The target is a BON domain-containing protein from Acetobacteraceae.

Target sequence: MTSLRARDVMTREVATVQPETPVAAIARMFADRGISAVSVTDAAGALLGIVTESDLIRRLADEDEQPSGWLSRLFDHSVARADRYARSHGIKASEIMTERVITASPGDSAAHVARLMENHRIRRVPITEDGKLLGVVTRSDLVRTLVSREEPQADNLTDEQIHRAVMAAMQREPWADTIHTAIHVQDGVVEFYGFTRSEAVSRALYVLAENVPGVKRVVDRTSHRIRWEPA

Starting binder, the first template: MTKEEIDELIKQVKKQIKQRKEVRKKLKKKLKEFAKNGFEDEDKAGFYFRQFLNITIQISRLKEMLKELKEEKQ

All structures here are computed rather than measured, so read every effect on binding as a prediction.

Problem: A mutant changes the binder's leucine 27 to glutamate, tyrosine 48 to alanine and leucine 53 to isoleucine. On the target, the first touches His184, the second Asp159 and Gln186, and the third Ala27, Ala31 and Phe75. Recognition would suffer. True?

Solution: Not true; predicted recognition improves, and this becomes the template. Glu27 hydrogen-bonds to target His184, Ile53 keeps both alanine contacts, and Ala48 loses touch. The new bond may help, but no mutation is tested alone.

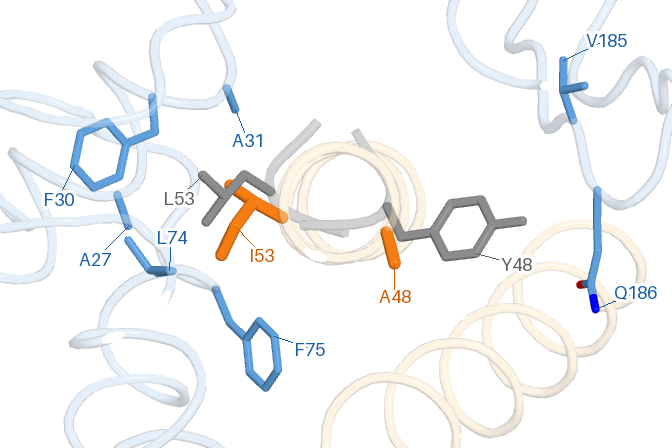
Leucine 53 to isoleucine and tyrosine 48 to alanine (old gray, new orange), with target Ala27, Ala31 and Gln186 (blue). These views use one predicted model apiece and draw its polar contacts as dashes; the text counts only contacts that most of the models share.

Problem: Binder Gln58 rests against target Ala182. Should glutamine 58 to phenylalanine be avoided?

Solution: No, it boosts predicted binding and joins the template. The ring lies against target Tyr193 and Gly194, probably burying more nonpolar surface than glutamine can.

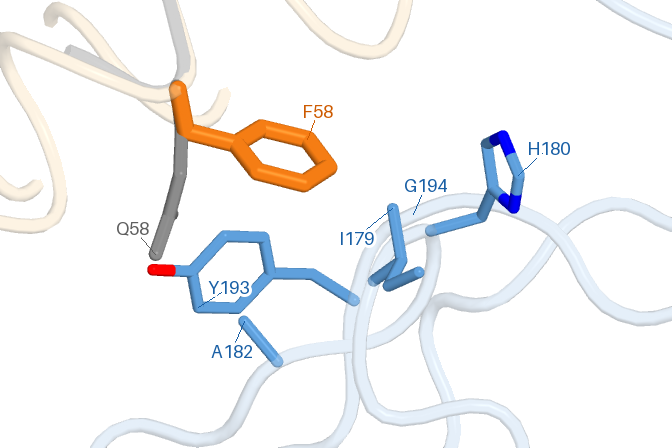
Glutamine 58 to phenylalanine, with target Ala182, Tyr193 and Gly194.

Problem: Binder Gln12 touches target Ser223. Could you tell me whether glutamine 12 to lysine improves affinity?

Solution: No, predicted affinity is steady, so the template stays. Lysine adds contact with target Phe195 and bonds to the His224 backbone, perhaps merely replacing bonds to water.

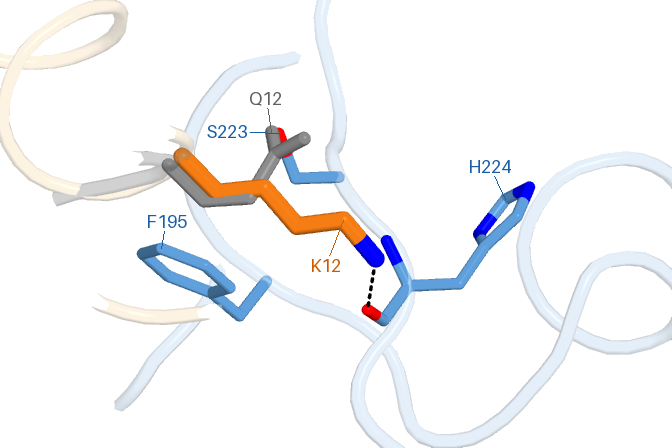
Glutamine 12 to lysine, with target Phe195, Ser223 and His224.

Problem: Glutamine 12 to lysine returns with phenylalanine 47 to tyrosine and glutamine 51 to glutamate. Binder Phe47 touches target Asp159, Glu160, His163 and Val185; Gln51 touches target His184 and bonds to the Val185 backbone. Describe the predicted binding consequence.

Solution: Decline. Tyr47 bonds to target His163 and Val185, while Glu51 trades its backbone bond for one to target His184. That trade may be costly.

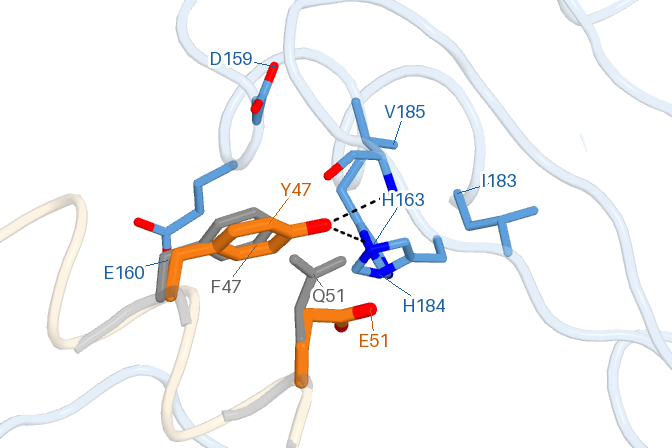
Phenylalanine 47 to tyrosine and glutamine 51 to glutamate, with target His163, His184 and Val185.

Problem: Glutamine 51 to glutamate alone, altering the partner of target Val185, would impair recognition. True?

Solution: True, modelled recognition is impaired. Glu51 bonds to target His163 instead. Glutamate lacks glutamine's hydrogen-bond donor, which likely explains the lost backbone bond.

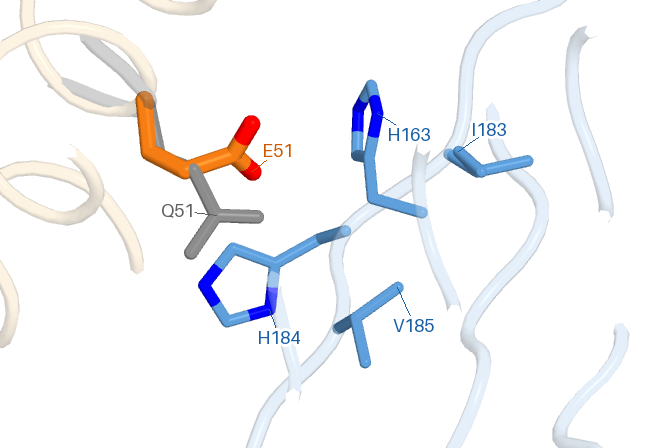
Glutamine 51 to glutamate, with target His163, His184 and Val185.

Problem: Binder Lys30 grazes target Gln186, Phe47 reaches target Val185, and Leu62 meets target Phe195. Should combining lysine 30 to threonine, phenylalanine 47 to tyrosine and leucine 62 to phenylalanine be avoided?

Solution: Yes, predicted binding drops. Phe62 adds target His180 and Gly194, but Thr30 makes no lasting contact, and Tyr47 bonds to target His163 while leaving Val185. Its hydroxyl may fit poorly, though the effects are inseparable.

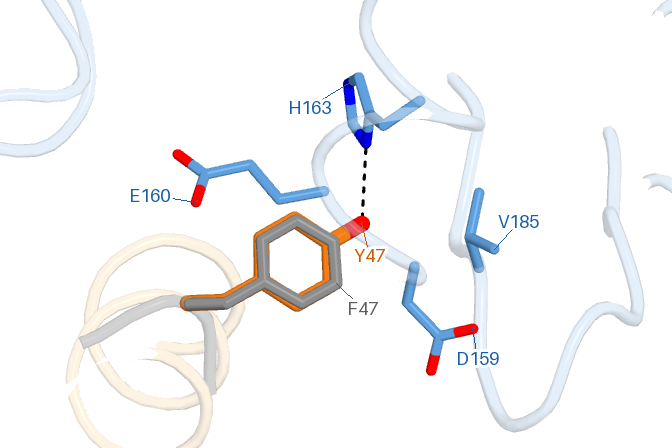
Phenylalanine 47 to tyrosine, with target His163 and Val185.

Problem: A mutant combines glutamine 12 to leucine, lysine 32 to methionine and phenylalanine 39 to asparagine. On the target, the originals respectively touch Ser223, pair with Glu65, and cover Ser54, Ile57 and Arg58. Would you say affinity improves?

Solution: No, computed affinity holds. Leu12 only brushes the target, Met32 loses the salt bridge, and Asn39 disengages, suggesting these contacts are dispensable.

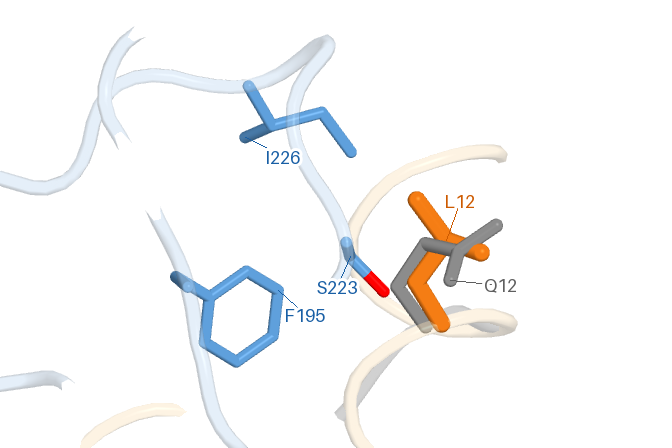
Glutamine 12 to leucine, with target Phe195 and Ser223.

Problem: Binder Arg20 pairs with target Glu191, while Phe39 and Phe47 lean on target helices. What is predicted for arginine 20 to methionine, phenylalanine 39 to lysine and phenylalanine 47 to leucine?

Solution: Decline. Met20 loses the salt bridge, Lys39 disengages, and Leu47 misses target Val185. Since another mutant tolerates losing Phe39, the smaller residue at 47 is a likelier cause than Lys39.

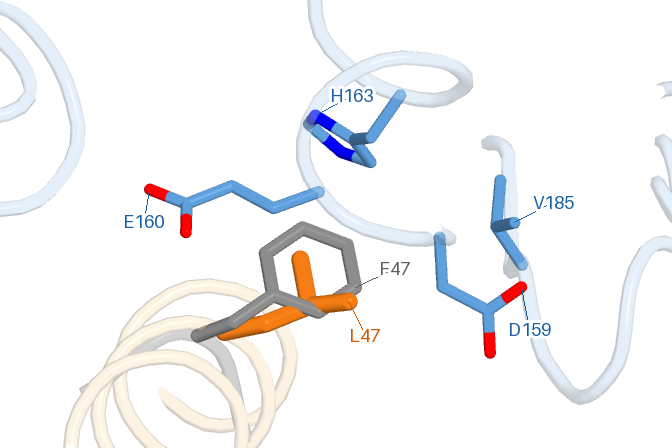
Phenylalanine 47 to leucine, with target Asp159, Glu160, His163 and Val185.

Problem: Binder Ser60 bonds to the backbone of target Phe75. Serine 60 to methionine would impair recognition. True?

Solution: Not true; predicted recognition stays steady. Methionine settles against target Phe75 and His77, possibly offsetting the lost bond.

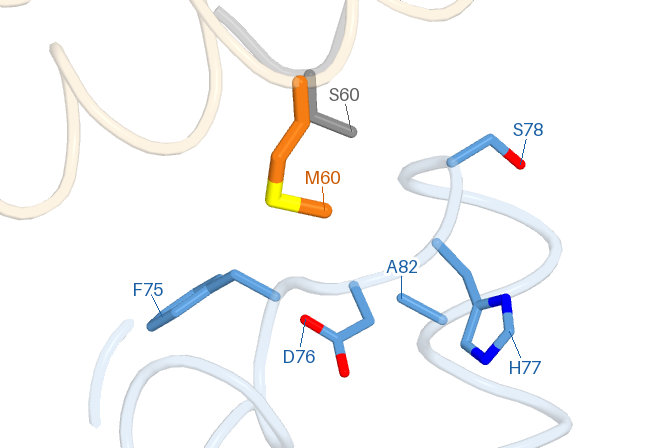
Serine 60 to methionine, with target Phe75 and His77.

Problem: Binder Glu5 has no stable partner, while Lys28 and Leu31 touch target Leu60 and Ile57, respectively. Should glutamate 5 to tryptophan with lysine 28 to valine and leucine 31 to serine be avoided?

Solution: Not necessarily; the prediction is neutral. Trp5 stays free, Val28 keeps its contact, and Ser31 scarcely reaches its partner, suggesting Leu31 contributes little.

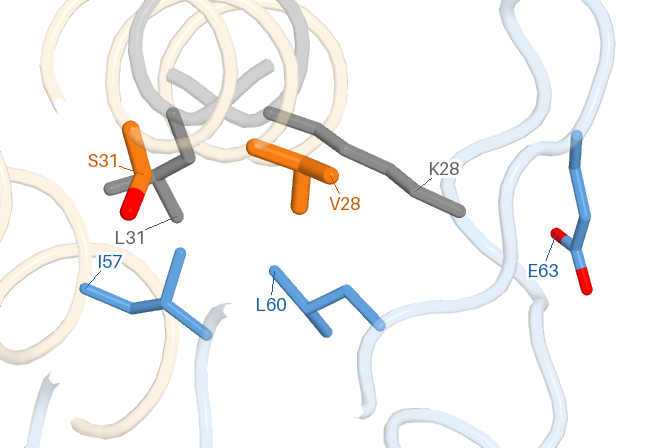
Lysine 28 to valine and leucine 31 to serine, with target Ile57 and Leu60.

Problem: Binder Phe49 nestles among target Glu53, Leu56, Ile57, Leu60 and Leu71. Please tell me whether phenylalanine 49 to tyrosine improves affinity.

Solution: No, predicted affinity drops. Tyrosine bonds to the backbone of target Ala27, which loses contact with binder Ile53. The extra hydroxyl may crowd this largely nonpolar pocket.

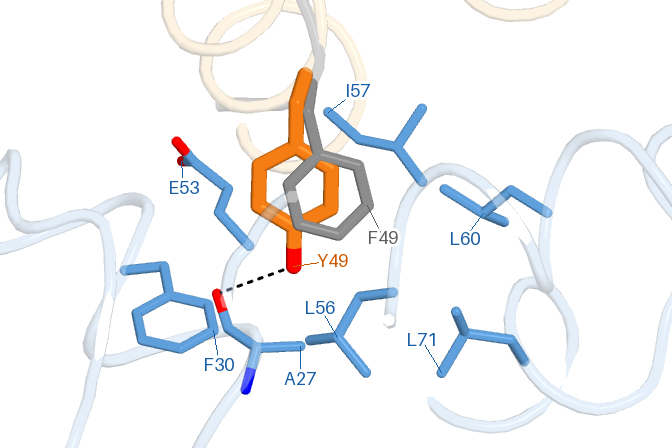
Phenylalanine 49 to tyrosine, with target Ala27, Leu56 and Leu71.

Problem: Binder Gln19 grazes target Arg221. What verdict describes the expected binding effect of glutamine 19 to phenylalanine?

Solution: Decline. The ring also just skims that arginine, so local contacts do not explain the result. Farther away, binder Ile57 and Ser60 lose interactions with target Phe75.

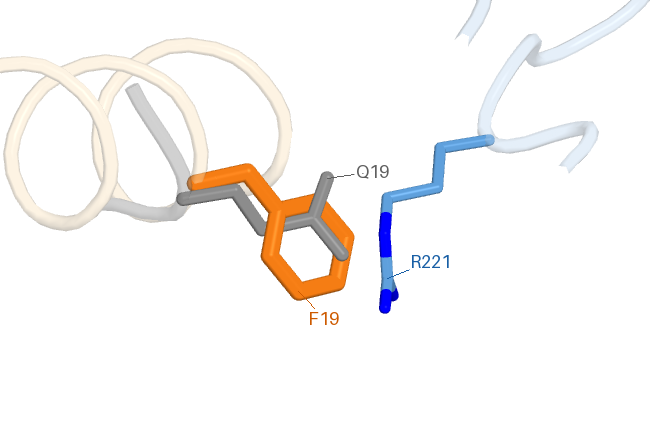
Glutamine 19 to phenylalanine, with target Arg221.

Problem: Binder Asp43 forms a salt bridge with target Arg123. Aspartate 43 to asparagine would impair recognition. True?

Solution: Not true; computed recognition is about the same. Asparagine loses the bridge and brushes target Glu160. Water may screen the original charge pair, making it worth little.

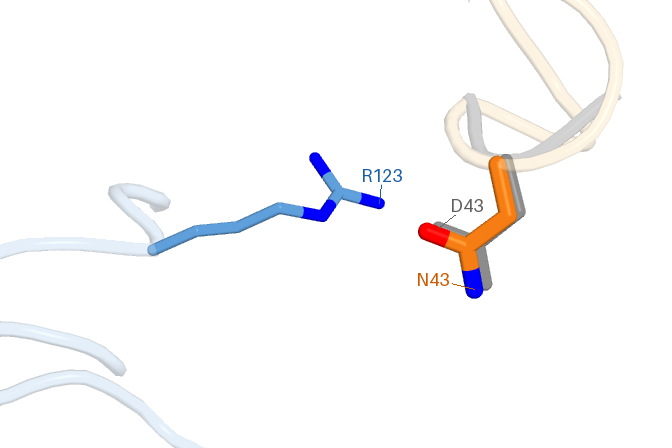
Aspartate 43 to asparagine, with target Arg123.

Problem: Binder Ile57 touches target Phe75, Phe58 covers target Tyr193 and Gly194, and Arg61 bonds to target Ile179's backbone. Should isoleucine 57 to methionine with phenylalanine 58 to isoleucine and arginine 61 to lysine be avoided?

Solution: Yes, predicted binding drops sharply. Met57 moves to target Arg28, Ile58 retreats to target Ala182, and Lys61 lets go. Losing the ring that helped earlier probably contributes.

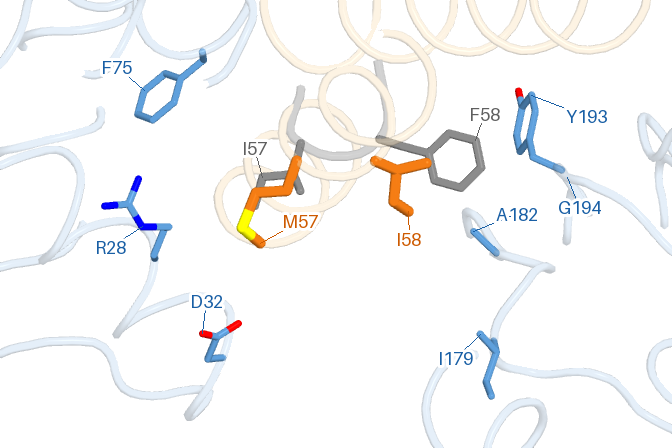
Isoleucine 57 to methionine and phenylalanine 58 to isoleucine, with target Arg28, Phe75, Ala182 and Tyr193.

Problem: Consider aspartate 43 to tryptophan, alanine 45 to tryptophan and threonine 56 to phenylalanine. The originals meet target Arg123, Ile57 (faintly) and Phe75, respectively. Could you say whether affinity improves?

Solution: No, modelled affinity falls steeply. Trp43 reaches target Thr158, Trp45 target Glu53, Ser54 and Ile57, and Phe56 target Leu71, Ser72 and Phe75. The added contacts do not explain the fall, though bulk may strain the fit.

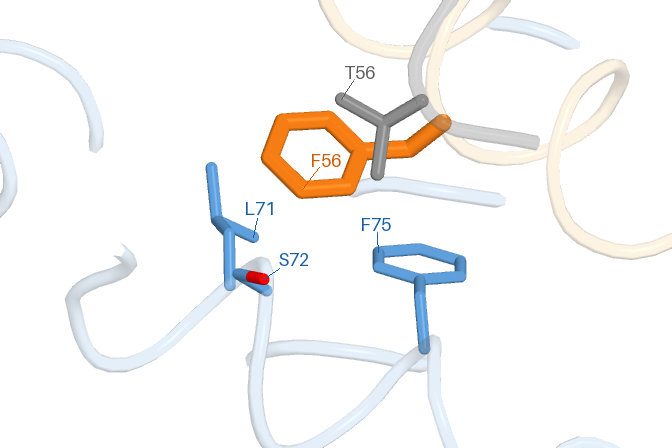
Threonine 56 to phenylalanine, with target Leu71, Ser72 and Phe75.

Problem: A mutant changes phenylalanine 47 to lysine, serine 60 to threonine and lysine 63 to alanine. The originals' target partners include Val185, Phe75 and Asp76, respectively. Give the predicted binding consequence.

Solution: Decline, and a large one. Thr60 still touches target Phe75, but Lys47 only grazes target Asp187, Ala63 loses a salt bridge, and the binder shifts, breaking its Gln16 bonds to the target backbone. Phe47 may be an anchor.

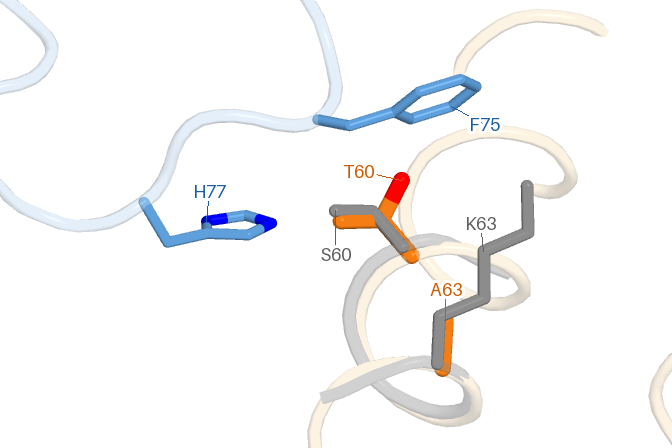
Serine 60 to threonine and lysine 63 to alanine, with target Phe75 and His77 and the old binder overlaid on the new pose.

Problem: Arginine 20 to asparagine, aspartate 43 to glutamine and phenylalanine 49 to histidine alter the partners of target Glu191, Arg123 and the Leu56 pocket. Together they would impair recognition. True?

Solution: Not true; predicted recognition holds, and the template stays. Both salt bridges vanish, while His49 bonds to target Glu53. Its compact ring may fit where tyrosine's does not.

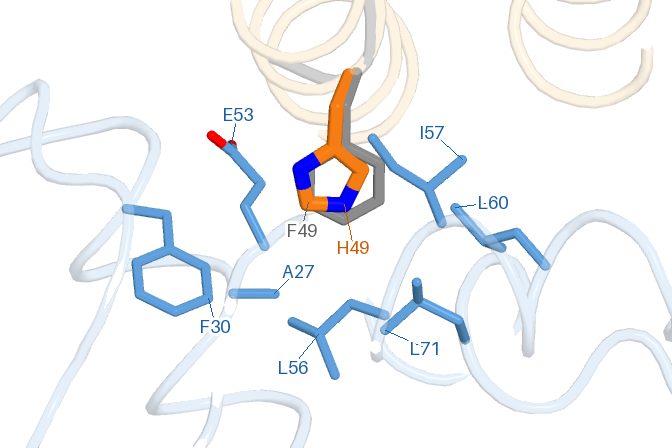
Phenylalanine 49 to histidine, with target Glu53, Leu56 and Ile57.

Problem: Binder Leu9 touches target Trp228, Arg20 lies by target Glu191, Tyr193 and Arg221, and Glu68 has no stable partner. Should leucine 9 to aspartate with arginine 20 to isoleucine and glutamate 68 to tryptophan be avoided?

Solution: No, predicted binding rises, making this the template. Asp9 meets target Ile226, Ile20 keeps target Tyr193, and Trp68 reaches target Glu229 and Pro230. New ring packing and less repulsion from target Arg221 may both help; neither is isolated.

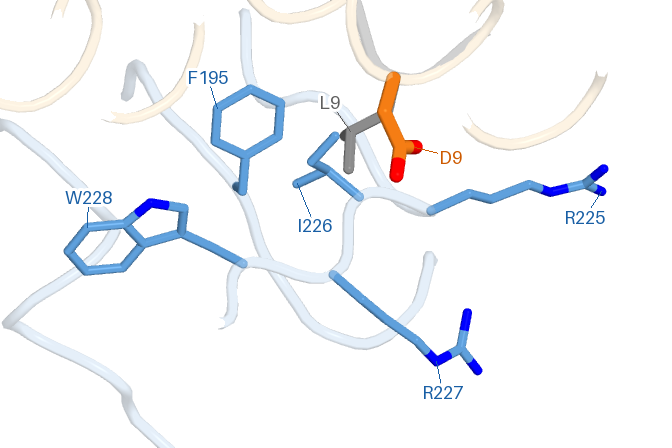
Leucine 9 to aspartate, with target Ile226 and Trp228.

This mutant, which also carries the first two mutants' changes, is the best overall and is predicted to bind far better than the start: MTKEEIDEDIKQVKKQIKQIKEVRKKEKKKLKEFAKNGFEDEDKAGFAFRQFINITIFISRLKEMLKWLKEEKQ

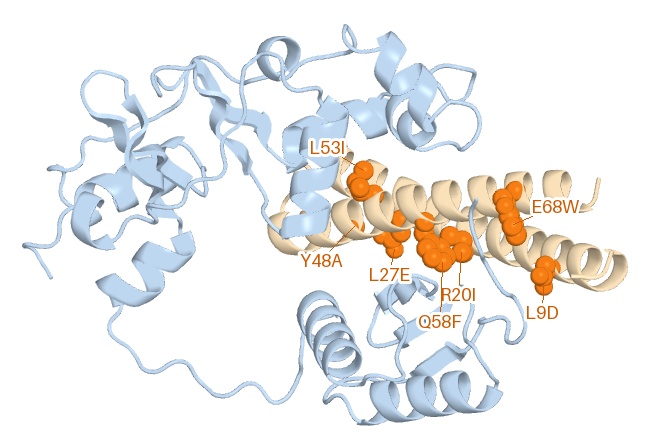
The final complex, with the target pale blue, the binder pale orange and mutated side chains as orange spheres.

The predictions favor a binder with phenylalanine at 58 beside target Gly194, a ring without a hydroxyl at 49 against target Leu56 and Ile57, and glutamine at 51 bonding to target Val185's backbone. Phe47 also looks important, since every mutant replacing it fares worse, though none changes it alone. Gln16's backbone bonds persist in the best design but are never tested directly. Glu27, Ala48 and Ile53 are supported only as a group, as are Asp9, Ile20 and Trp68.

Binder positions 12, 39, 43 and 60 tolerate some change. The predictions disfavor glutamate at 51, tyrosine at 49, phenylalanine at 19, and large aromatics placed together at 43, 45 and 56.